# A minibinder at the surface of thioredoxin

The target is an archaeal thioredoxin.

Target sequence: MVEDEELEMIRARKLNALMEGKNKGDVRMAGTVEIITDATFESFIKKDKLVVIDCWAPWCGPCRALAPKIEELSNEMADKISFGKLNTDENEGVPMRFNISAIPTLLIFKNGNFVDRIVGSGTKEFMKSKFEKHL

Starting binder: MDIYEVLREIIKRLNRKYYKRWFKFLVELIEEFEGAEEIIEKLLKTERGKRRVNFFISQFDDDDELSDEELKEEMKESFKKFIEQARKEL

The predicted pose of the binder on its target:
């Protein structure tokens, strides 16, 4: 019977092997979640047909748990969607403008216009289906 | 100002199923961390500060499967970081 501790060690070794394998060539752009601010927000939401902004804070545990799911989606959907993240401790303008009252919150923009939001965390599949609704 | 009455109203506006449990733990955290009450009082004096307190409370919305002990530990870690960040800015 494999204990939970053994499973965690197995996952850690698999992650390490993946990190070592990245030196064998990276032929595709890795998805990038761009750091945005109140100052860069307007230009960022206009840069692509569909843009998603992850509103978060460093002390927010659920926000940090969401981040790897967003990184994965940024890789899978890089040809369709631009992803950014905005630290709400450092940027008050965007939260005020869009009346964000909870974090994590994903803001979804189509052709520079606000079209939807996801409040709270969720599964990768749920978020992907929400984004695809607006493609 | 009575910060506890303001905090109670914030929690109620978030329409939390477990607001009594949350309020109890938040009060305990404020009492446990020296200087936290003063920091929160300063935050609650501005709309920016109120929004940041609201964000802190909002992150635990769907933690109904955690025991009281588990939830309090998660809140404690997050609260310490939140207060430390706020102190640097005030």
């Amino acid at each position: 019977m494999v204990e939970d501790e053994e499973l965690e060690m197995i996952r850690a070794r698999k992650l390490n092997a993946l990190m070592e394998g990245k030196n064998k060539g990276d032929v595709r752009m890795a998805g990038t979640v761009e750091i945005i601010t109140d100052a860069t927000f307007e230009s960022f939401i206009k840069k692509d047909k569909l843009v998603v902004i992850d509103c978060w804070a460093p002390w927010c545990g659920p926000c940090r748990a969401l981040a790897p799911k967003i990184e994965e989606l940024s890789n899978e959907m890089a040809d369709k969607i631009s992803f950014g993240k905005l630290n709400t401790d450092e940027n008050e303008g965007v939260p005020m403008r869009f009346n964000i009252s909870a974090i994590p919150t994903l803001l979804i923009f189509k052709n520079g216009n606000f079209v939807d939001r996801i409040v709270g965390s969720g599964t990768k599949e749920f978020m992907k289906s929400k984004f695809e609704k607006h493609l | 100002m009575d910060i506890y009455e303001v905090l109670r109203e914030i929690i109620k506006r978030l329409n939390r199923k477990y607001y009594k449990r949350w309020f109890k733990f938040l009060v305990e955290l404020i009492e446990e961390f020296e200087g936290a009450e003063e920091i929160i009082e300063k935050l609650l004096k501005t709309e920016r500060g109120k929004r940041r307190v609201n964000f802190f409370i909002s992150q635990f919305d769907d933690d109904d499967e955690l025991s009281d002990e588990e939830l309090k530990e998660e809140m404690k870690e997050s609260f310490k970081k939140f207060i430390e960040q706020a102190r640097k800015e005030l």

All structures and binding outcomes here are predictions drawn from a computer model of the interface, not measurements.

## Target Trp59 and Pro95

The first variant carries two mutations in binder helix 5, F82M+E89T. In the starting design, which serves as the baseline, Phe82 rests against target Trp59 and Glu89 grazes target Asp89. Predicted affinity decreases sharply, and the binder can no longer be placed reliably on the target. Losing the contact between two aromatic rings is a plausible cause, although neither mutation is tested alone.

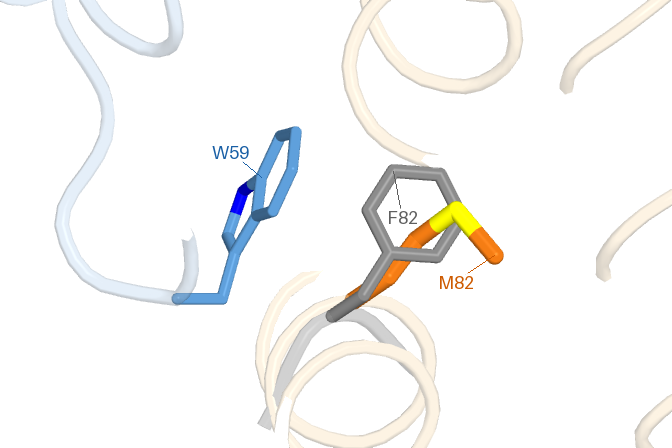
F82M beside target Trp59, with the variant superimposed on the baseline pose, the old side chain in gray, the new in orange and the target in blue. Only one of the repeated predictions is pictured each time, with dashes for its possible hydrogen bonds; the text counts only contacts that most of the models share.

R51N changes an arginine in binder helix 4 that lies across target Pro95 and Met96. This variant is predicted to bind much more weakly, and its position on the target is uncertain. Arginine has a long hydrocarbon stem that can cover nonpolar surface, and asparagine is probably too short and polar to do the same.

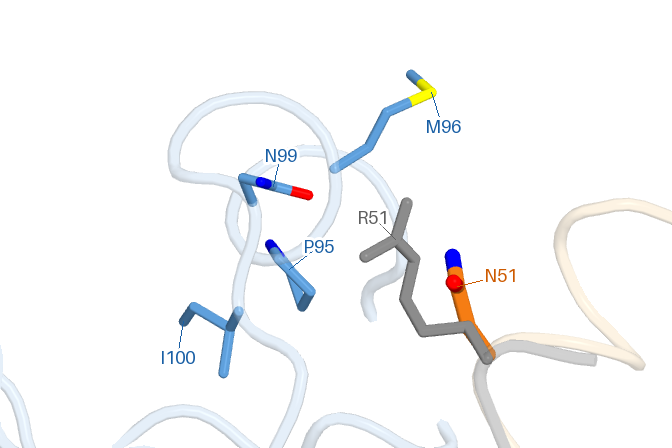
R51N superimposed on the baseline pose, with target Pro95, Met96, Asn99 and Ile100.

F82E returns to the binder phenylalanine that meets target Trp59. The result is a large predicted loss, with no dependable model of the complex. Glutamate would put a charge against a mostly nonpolar ring. Together with the methionine variant, this suggests that the site prefers an aromatic partner.

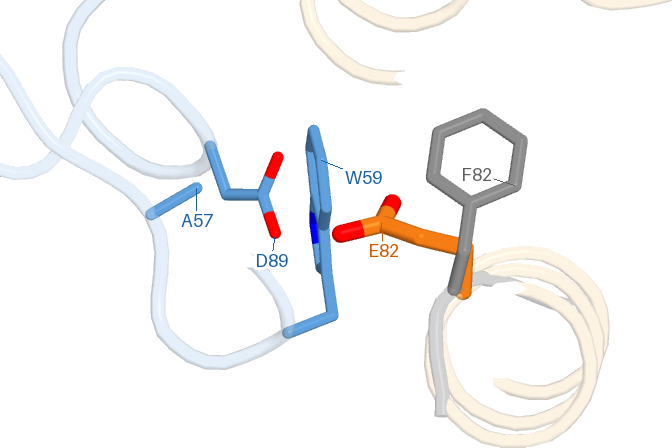
F82E superimposed on the baseline pose, with target Ala57, Trp59 and Asp89.

Q59F replaces a glutamine in binder helix 4 that touches target Trp59, Cys60 and Pro62 and hydrogen-bonds to the backbone of target Gly61. Predicted affinity decreases steeply, and no trustworthy arrangement emerges. A phenyl ring cannot make that hydrogen bond, which may account for the loss, and its bulk could add to the cost.

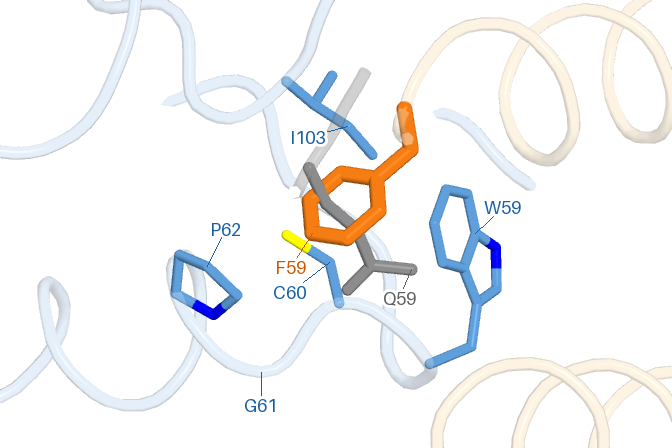
Q59F with target Trp59, Cys60, Gly61, Pro62 and Ile103.

## Around target Ser101

L14I alters a leucine in binder helix 1 that just reaches target Ser101. Predicted affinity is essentially unchanged, so the baseline stays. Ile14 has no consistent contact with the target, suggesting that the original light touch contributes little.

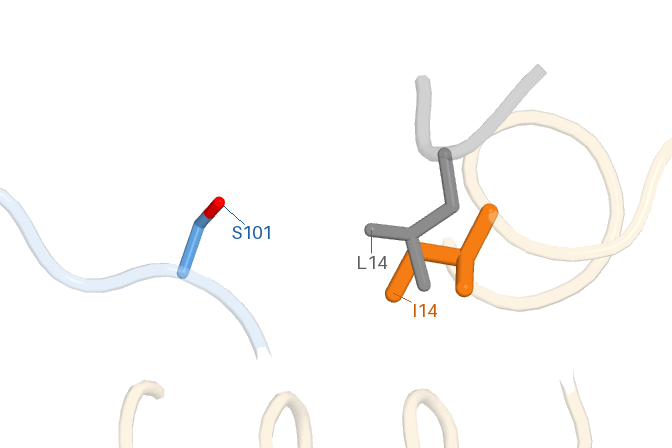
L14I near target Ser101.

L14H+N54D changes the same leucine along with Asn54 in binder helix 4, which hydrogen-bonds to the backbone of target Ser101. The pair brings a large predicted loss and leaves the binding geometry unresolved. Aspartate resembles asparagine in shape, but its charged side chain cannot donate a hydrogen bond. That could explain the result, though histidine might also disturb the binder's own packing.

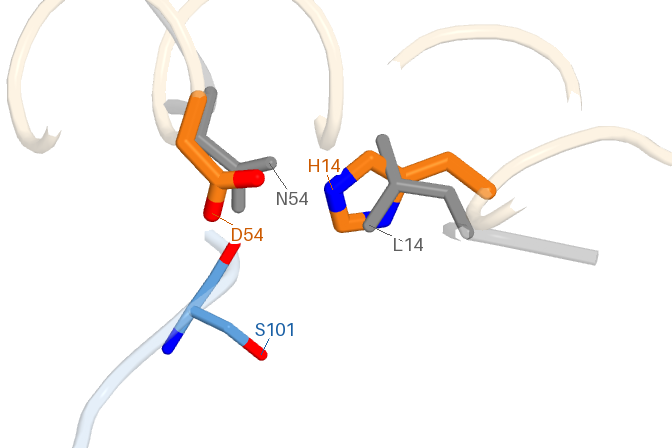
N54D and L14H superimposed on the baseline pose, with target Ser101.

F55L+E74W involves two binder helices. Phe55, in helix 4, contacts target Trp59, Thr88, Pro95 and the loop from Ile100 to Ile103, while Glu74, in helix 5, has no regular partner on the target. The variant is predicted to bind much more tightly and becomes the baseline.

Leu55 keeps target Thr88 and the loop but gives up Trp59 and Pro95 in this model, and Trp74 now lies against target Pro62. Leucine may fit the nonpolar patch more comfortably, and a tryptophan's broad face is a good match for a proline ring. Because the mutations arrive together, the gain cannot be assigned to either.

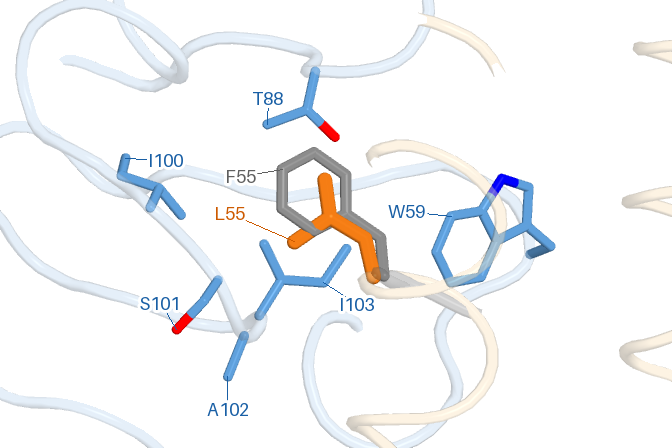
F55L with target Trp59, Thr88 and Ile100 to Ile103, the previous binder superimposed on the new pose.

## Target Pro58 to Pro62 and binder helix 5

Q85L replaces a glutamine in binder helix 5 that brushes target Asp89. Predicted affinity increases, and the mutation joins F55L+E74W in the baseline. Leu85 settles against target Pro58. Binder Lys81 also gains contact with that proline and is no longer close to the like charge of target Arg64. Added nonpolar contact and reduced repulsion probably both help, an example of how a mutation can affect its neighbours.

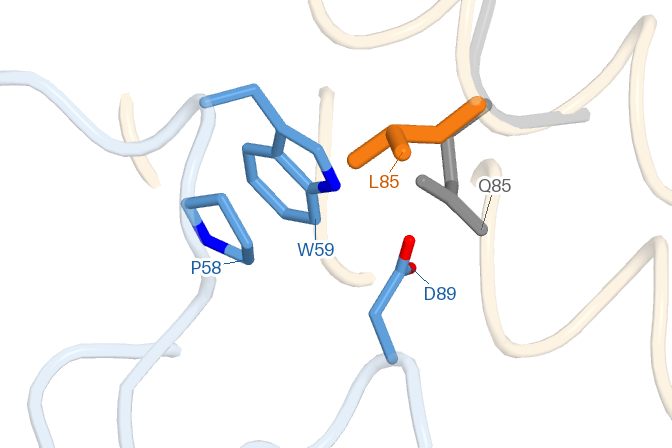
Q85L with target Pro58, Trp59 and Asp89.

Q59M revisits the binder glutamine that hydrogen-bonds to the backbone of target Gly61. A large predicted loss follows. Methionine still touches target Trp59, Cys60 and Pro62, but the hydrogen bond is gone. Binder Asn54 and Ser58 also lose their bonds to the backbone of target Ser101 and Ile103, respectively, with Ser58 switching to Ser101, and binder Trp74 loses a contact with target Gly61. As with phenylalanine, nonpolar contact seems unable to replace an amide that helps hold the helix in position.

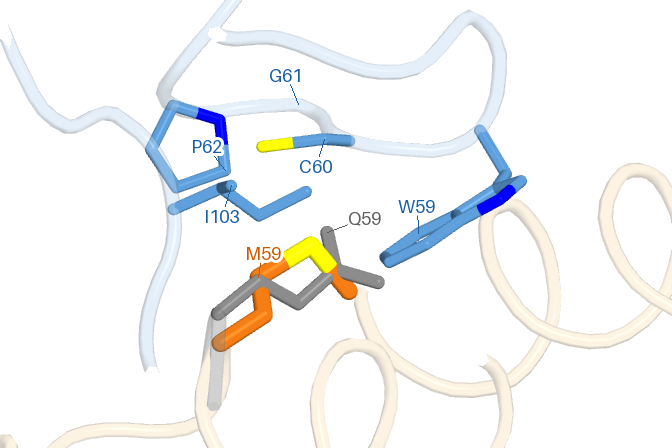
Q59M with target Trp59, Cys60, Gly61, Pro62 and Ile103.

K72Y+E84K changes two charged residues in binder helix 5, neither in sustained contact with the target. This variant is predicted to bind more weakly. The new side chains also stay clear of the target, so the contacts do not explain the loss.

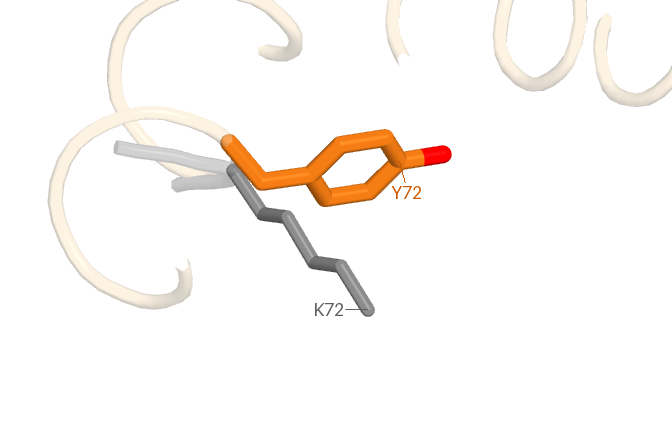
K72Y, with the baseline binder superimposed on the new pose and no target residue near enough to draw.

E73K+K81I lies in the same helix, where Glu73 has no stable target contact and Lys81 leans on target Pro58 and Trp59. Predicted affinity holds about level, and the pair is not carried forward. Ile81 keeps both contacts, while Lys73 only skims target Met19. Position 81 may mainly supply hydrocarbon surface, which either lysine or isoleucine can provide.

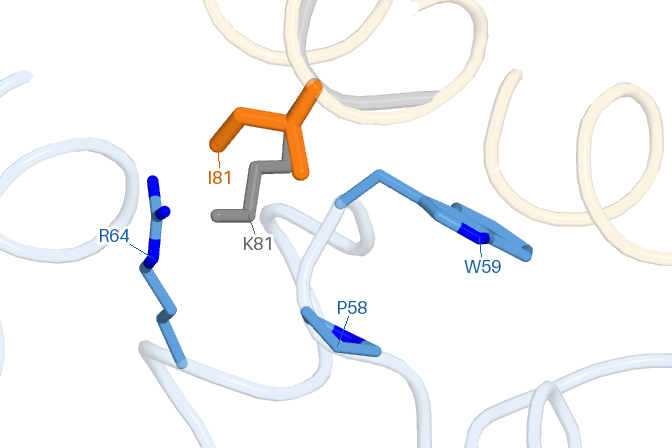
K81I with target Pro58, Trp59 and Arg64, the baseline binder superimposed on the new pose.

## Binder loops at the rim

R16P+D61R alters two binder loop residues. Arg16 lightly touches target Ala102, and Asp61 has no persistent target contact. Predicted affinity decreases. Pro16 loses that light touch, Arg61 grazes target Ile103 and Gly120, and binder Arg51 gains a contact with target Glu92. These small shifts offer no clear explanation, although proline restricts the backbone and could reshape its loop.

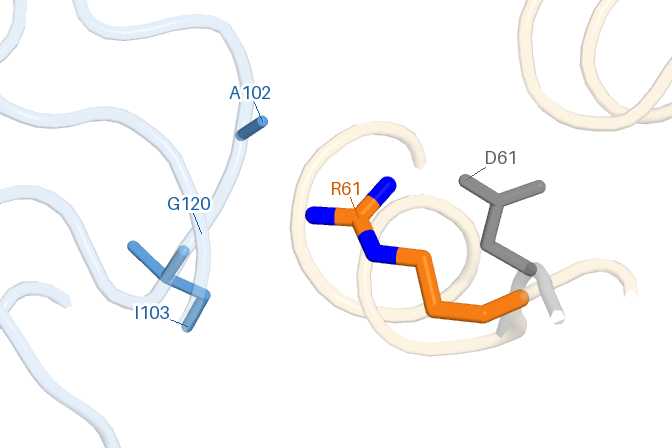
D61R with target Ala102, Ile103 and Gly120.

D61R alone changes that same noncontacting aspartate and leaves binder Arg16 in place. The variant is predicted to bind about as well as the baseline, which is retained. Arg61 makes glancing contact with target Gly120 and Ser121, and binder Asn54 loses its hydrogen bond to target Ser101. The comparison points to R16P, alone or in combination, as the likely source of the previous loss. It also suggests that losing the Asn54 bond need not be costly in itself.

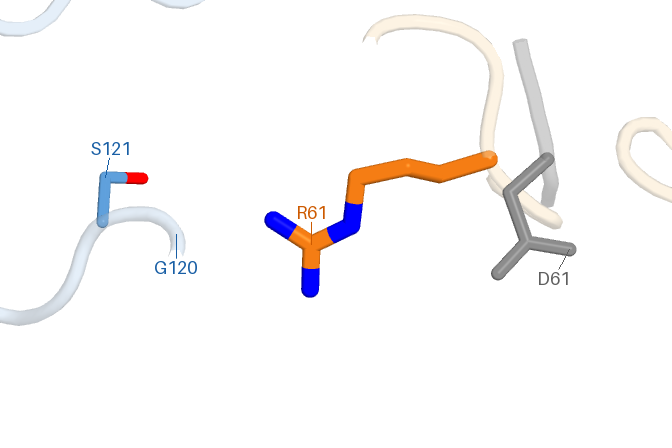
D61R with target Gly120 and Ser121, the baseline binder superimposed on the new pose.

## Binder helices 4 and 1

F56W+S58Y enlarges two side chains in binder helix 4. Phe56 contacts target Trp59, while Ser58 sits against target Ala102 and hydrogen-bonds to the backbone of target Ile103. The predicted loss is large. Trp56 still meets target Trp59, but Tyr58 gives up both of the serine's interactions and merely brushes target Ser101. Binder Gln59 loses contact with target Cys60 and Pro62, as does binder Trp74 with target Gly61. The extra bulk plausibly pushes the helix away, though either mutation could contribute.

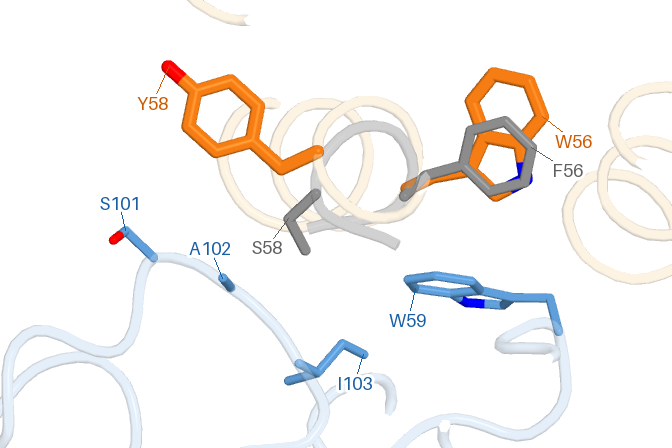
S58Y and F56W with target Trp59, Ser101, Ala102 and Ile103.

R48Y+Q59E changes two hydrogen-bonding residues of that helix. Arg48 bonds to the backbone of target Asp89 and lies against target Glu92, while Gln59 bonds to the backbone of target Gly61. Predicted affinity decreases greatly, and the model finds no convincing placement. Tyrosine lacks arginine's positive charge in an acidic neighbourhood, and glutamate lacks glutamine's hydrogen-bond donor, so both attachment points may suffer.

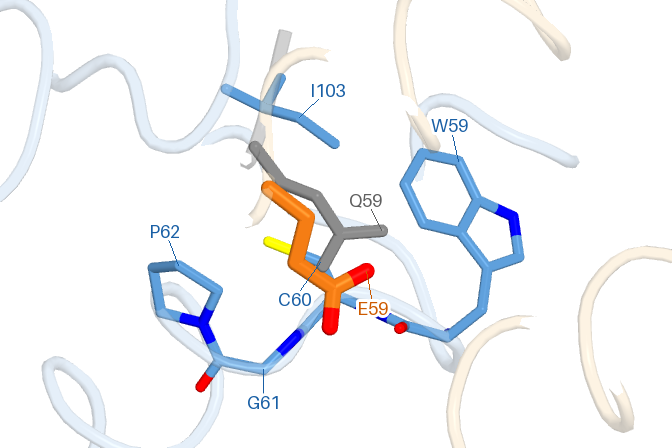
Q59E superimposed on the baseline pose, with target Trp59 to Pro62 and Ile103.

R52K+L55A also falls in binder helix 4. Arg52 forms a salt bridge with target Asp89, and in the current baseline Leu55 contacts target Trp59 and Ile100 through Ile103. The variant is predicted to bind far more weakly. Lys52 touches Asp89 without forming the salt bridge, and Ala55 reaches only target Trp59 and Ile103. Alanine probably leaves the patch underfilled, and lysine may lack the geometry for the bridge despite keeping the charge. Their separate costs are unknown.

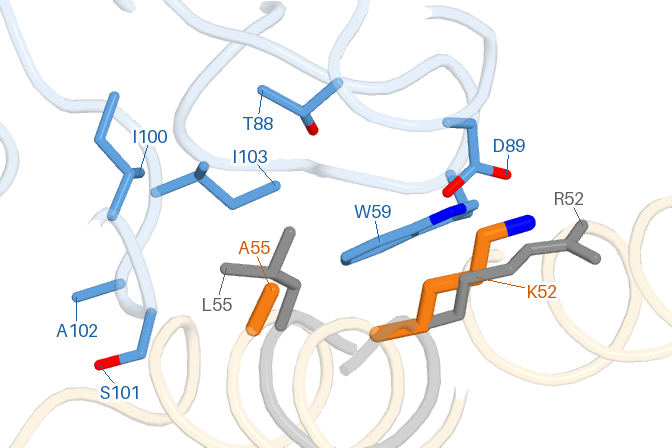
L55A and R52K with target Trp59, Thr88, Asp89 and Ile100 to Ile103.

V6I adds a carbon to a valine in binder helix 1 that has no lasting contact with the target. Predicted affinity stays about the same, and the mutation is not kept. Ile6 does not engage the target either, as might be expected of a conservative change outside the interface.

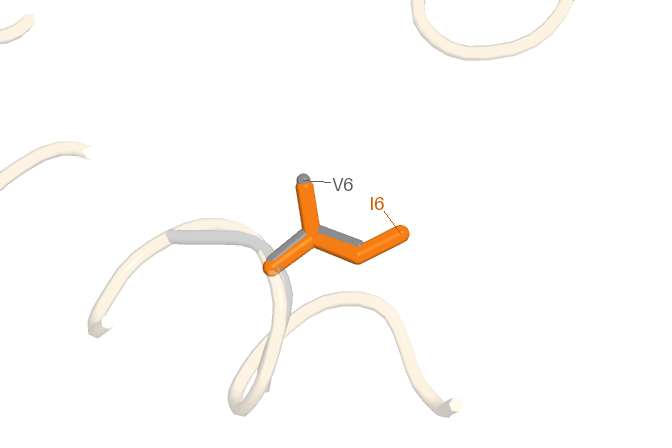
V6I, with the baseline binder superimposed on the new pose and no target residue within drawing range.

## The interface as a whole

The best design overall carries F55L+E74W+Q85L. It is predicted to bind much more tightly than the starting binder, and its interface is modelled with confidence.

Final binder: MDIYEVLREIIKRLNRKYYKRWFKFLVELIEEFEGAEEIIEKLLKTERGKRRVNLFISQFDDDDELSDEELKEWMKESFKKFIELARKEL

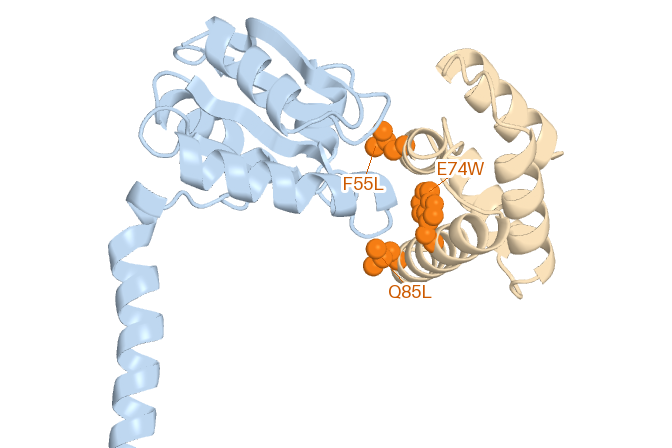
The final complex, with the target in pale blue, the binder in pale orange and the side chains from F55L+E74W+Q85L as orange spheres.

The predictions favor a binder whose helices 4 and 5 surround target Trp59 and cover the nearby prolines. Binder Phe56 and Phe82 provide aromatic partners for the tryptophan, Trp74 covers target Gly61 and Pro62, and Leu85 meets target Pro58. At binder position 55, a medium-sized nonpolar side chain appears to suit the target's Ile100 to Ile103 loop, although leucine's predicted gain is seen only together with Trp74. Binder position 81 seems to accept lysine or isoleucine.

The favored polar contacts mostly reach the target's backbone: binder Gln59 to Gly61, Ser58 to Ile103, Asn54 to Ser101, Ser78 to Trp59 and Arg48 to Asp89. The case for glutamine at binder position 59 is the strongest, since both single replacements bring large predicted losses. Long, positive side chains complete the interface, with binder Arg51 pairing with target Glu92 and covering Met96, and binder Arg52 pairing with target Asp89.

On the binder, the predictions argue against replacing Gln59, shortening Arg51 or putting an acidic residue in place of Phe82. With less certainty, because the mutations come in pairs, they also disfavor added bulk at positions 56 and 58, alanine at 55, lysine at 52 and proline at 16. They favor keeping the polar contacts intact while extending nonpolar contact onto the target's prolines.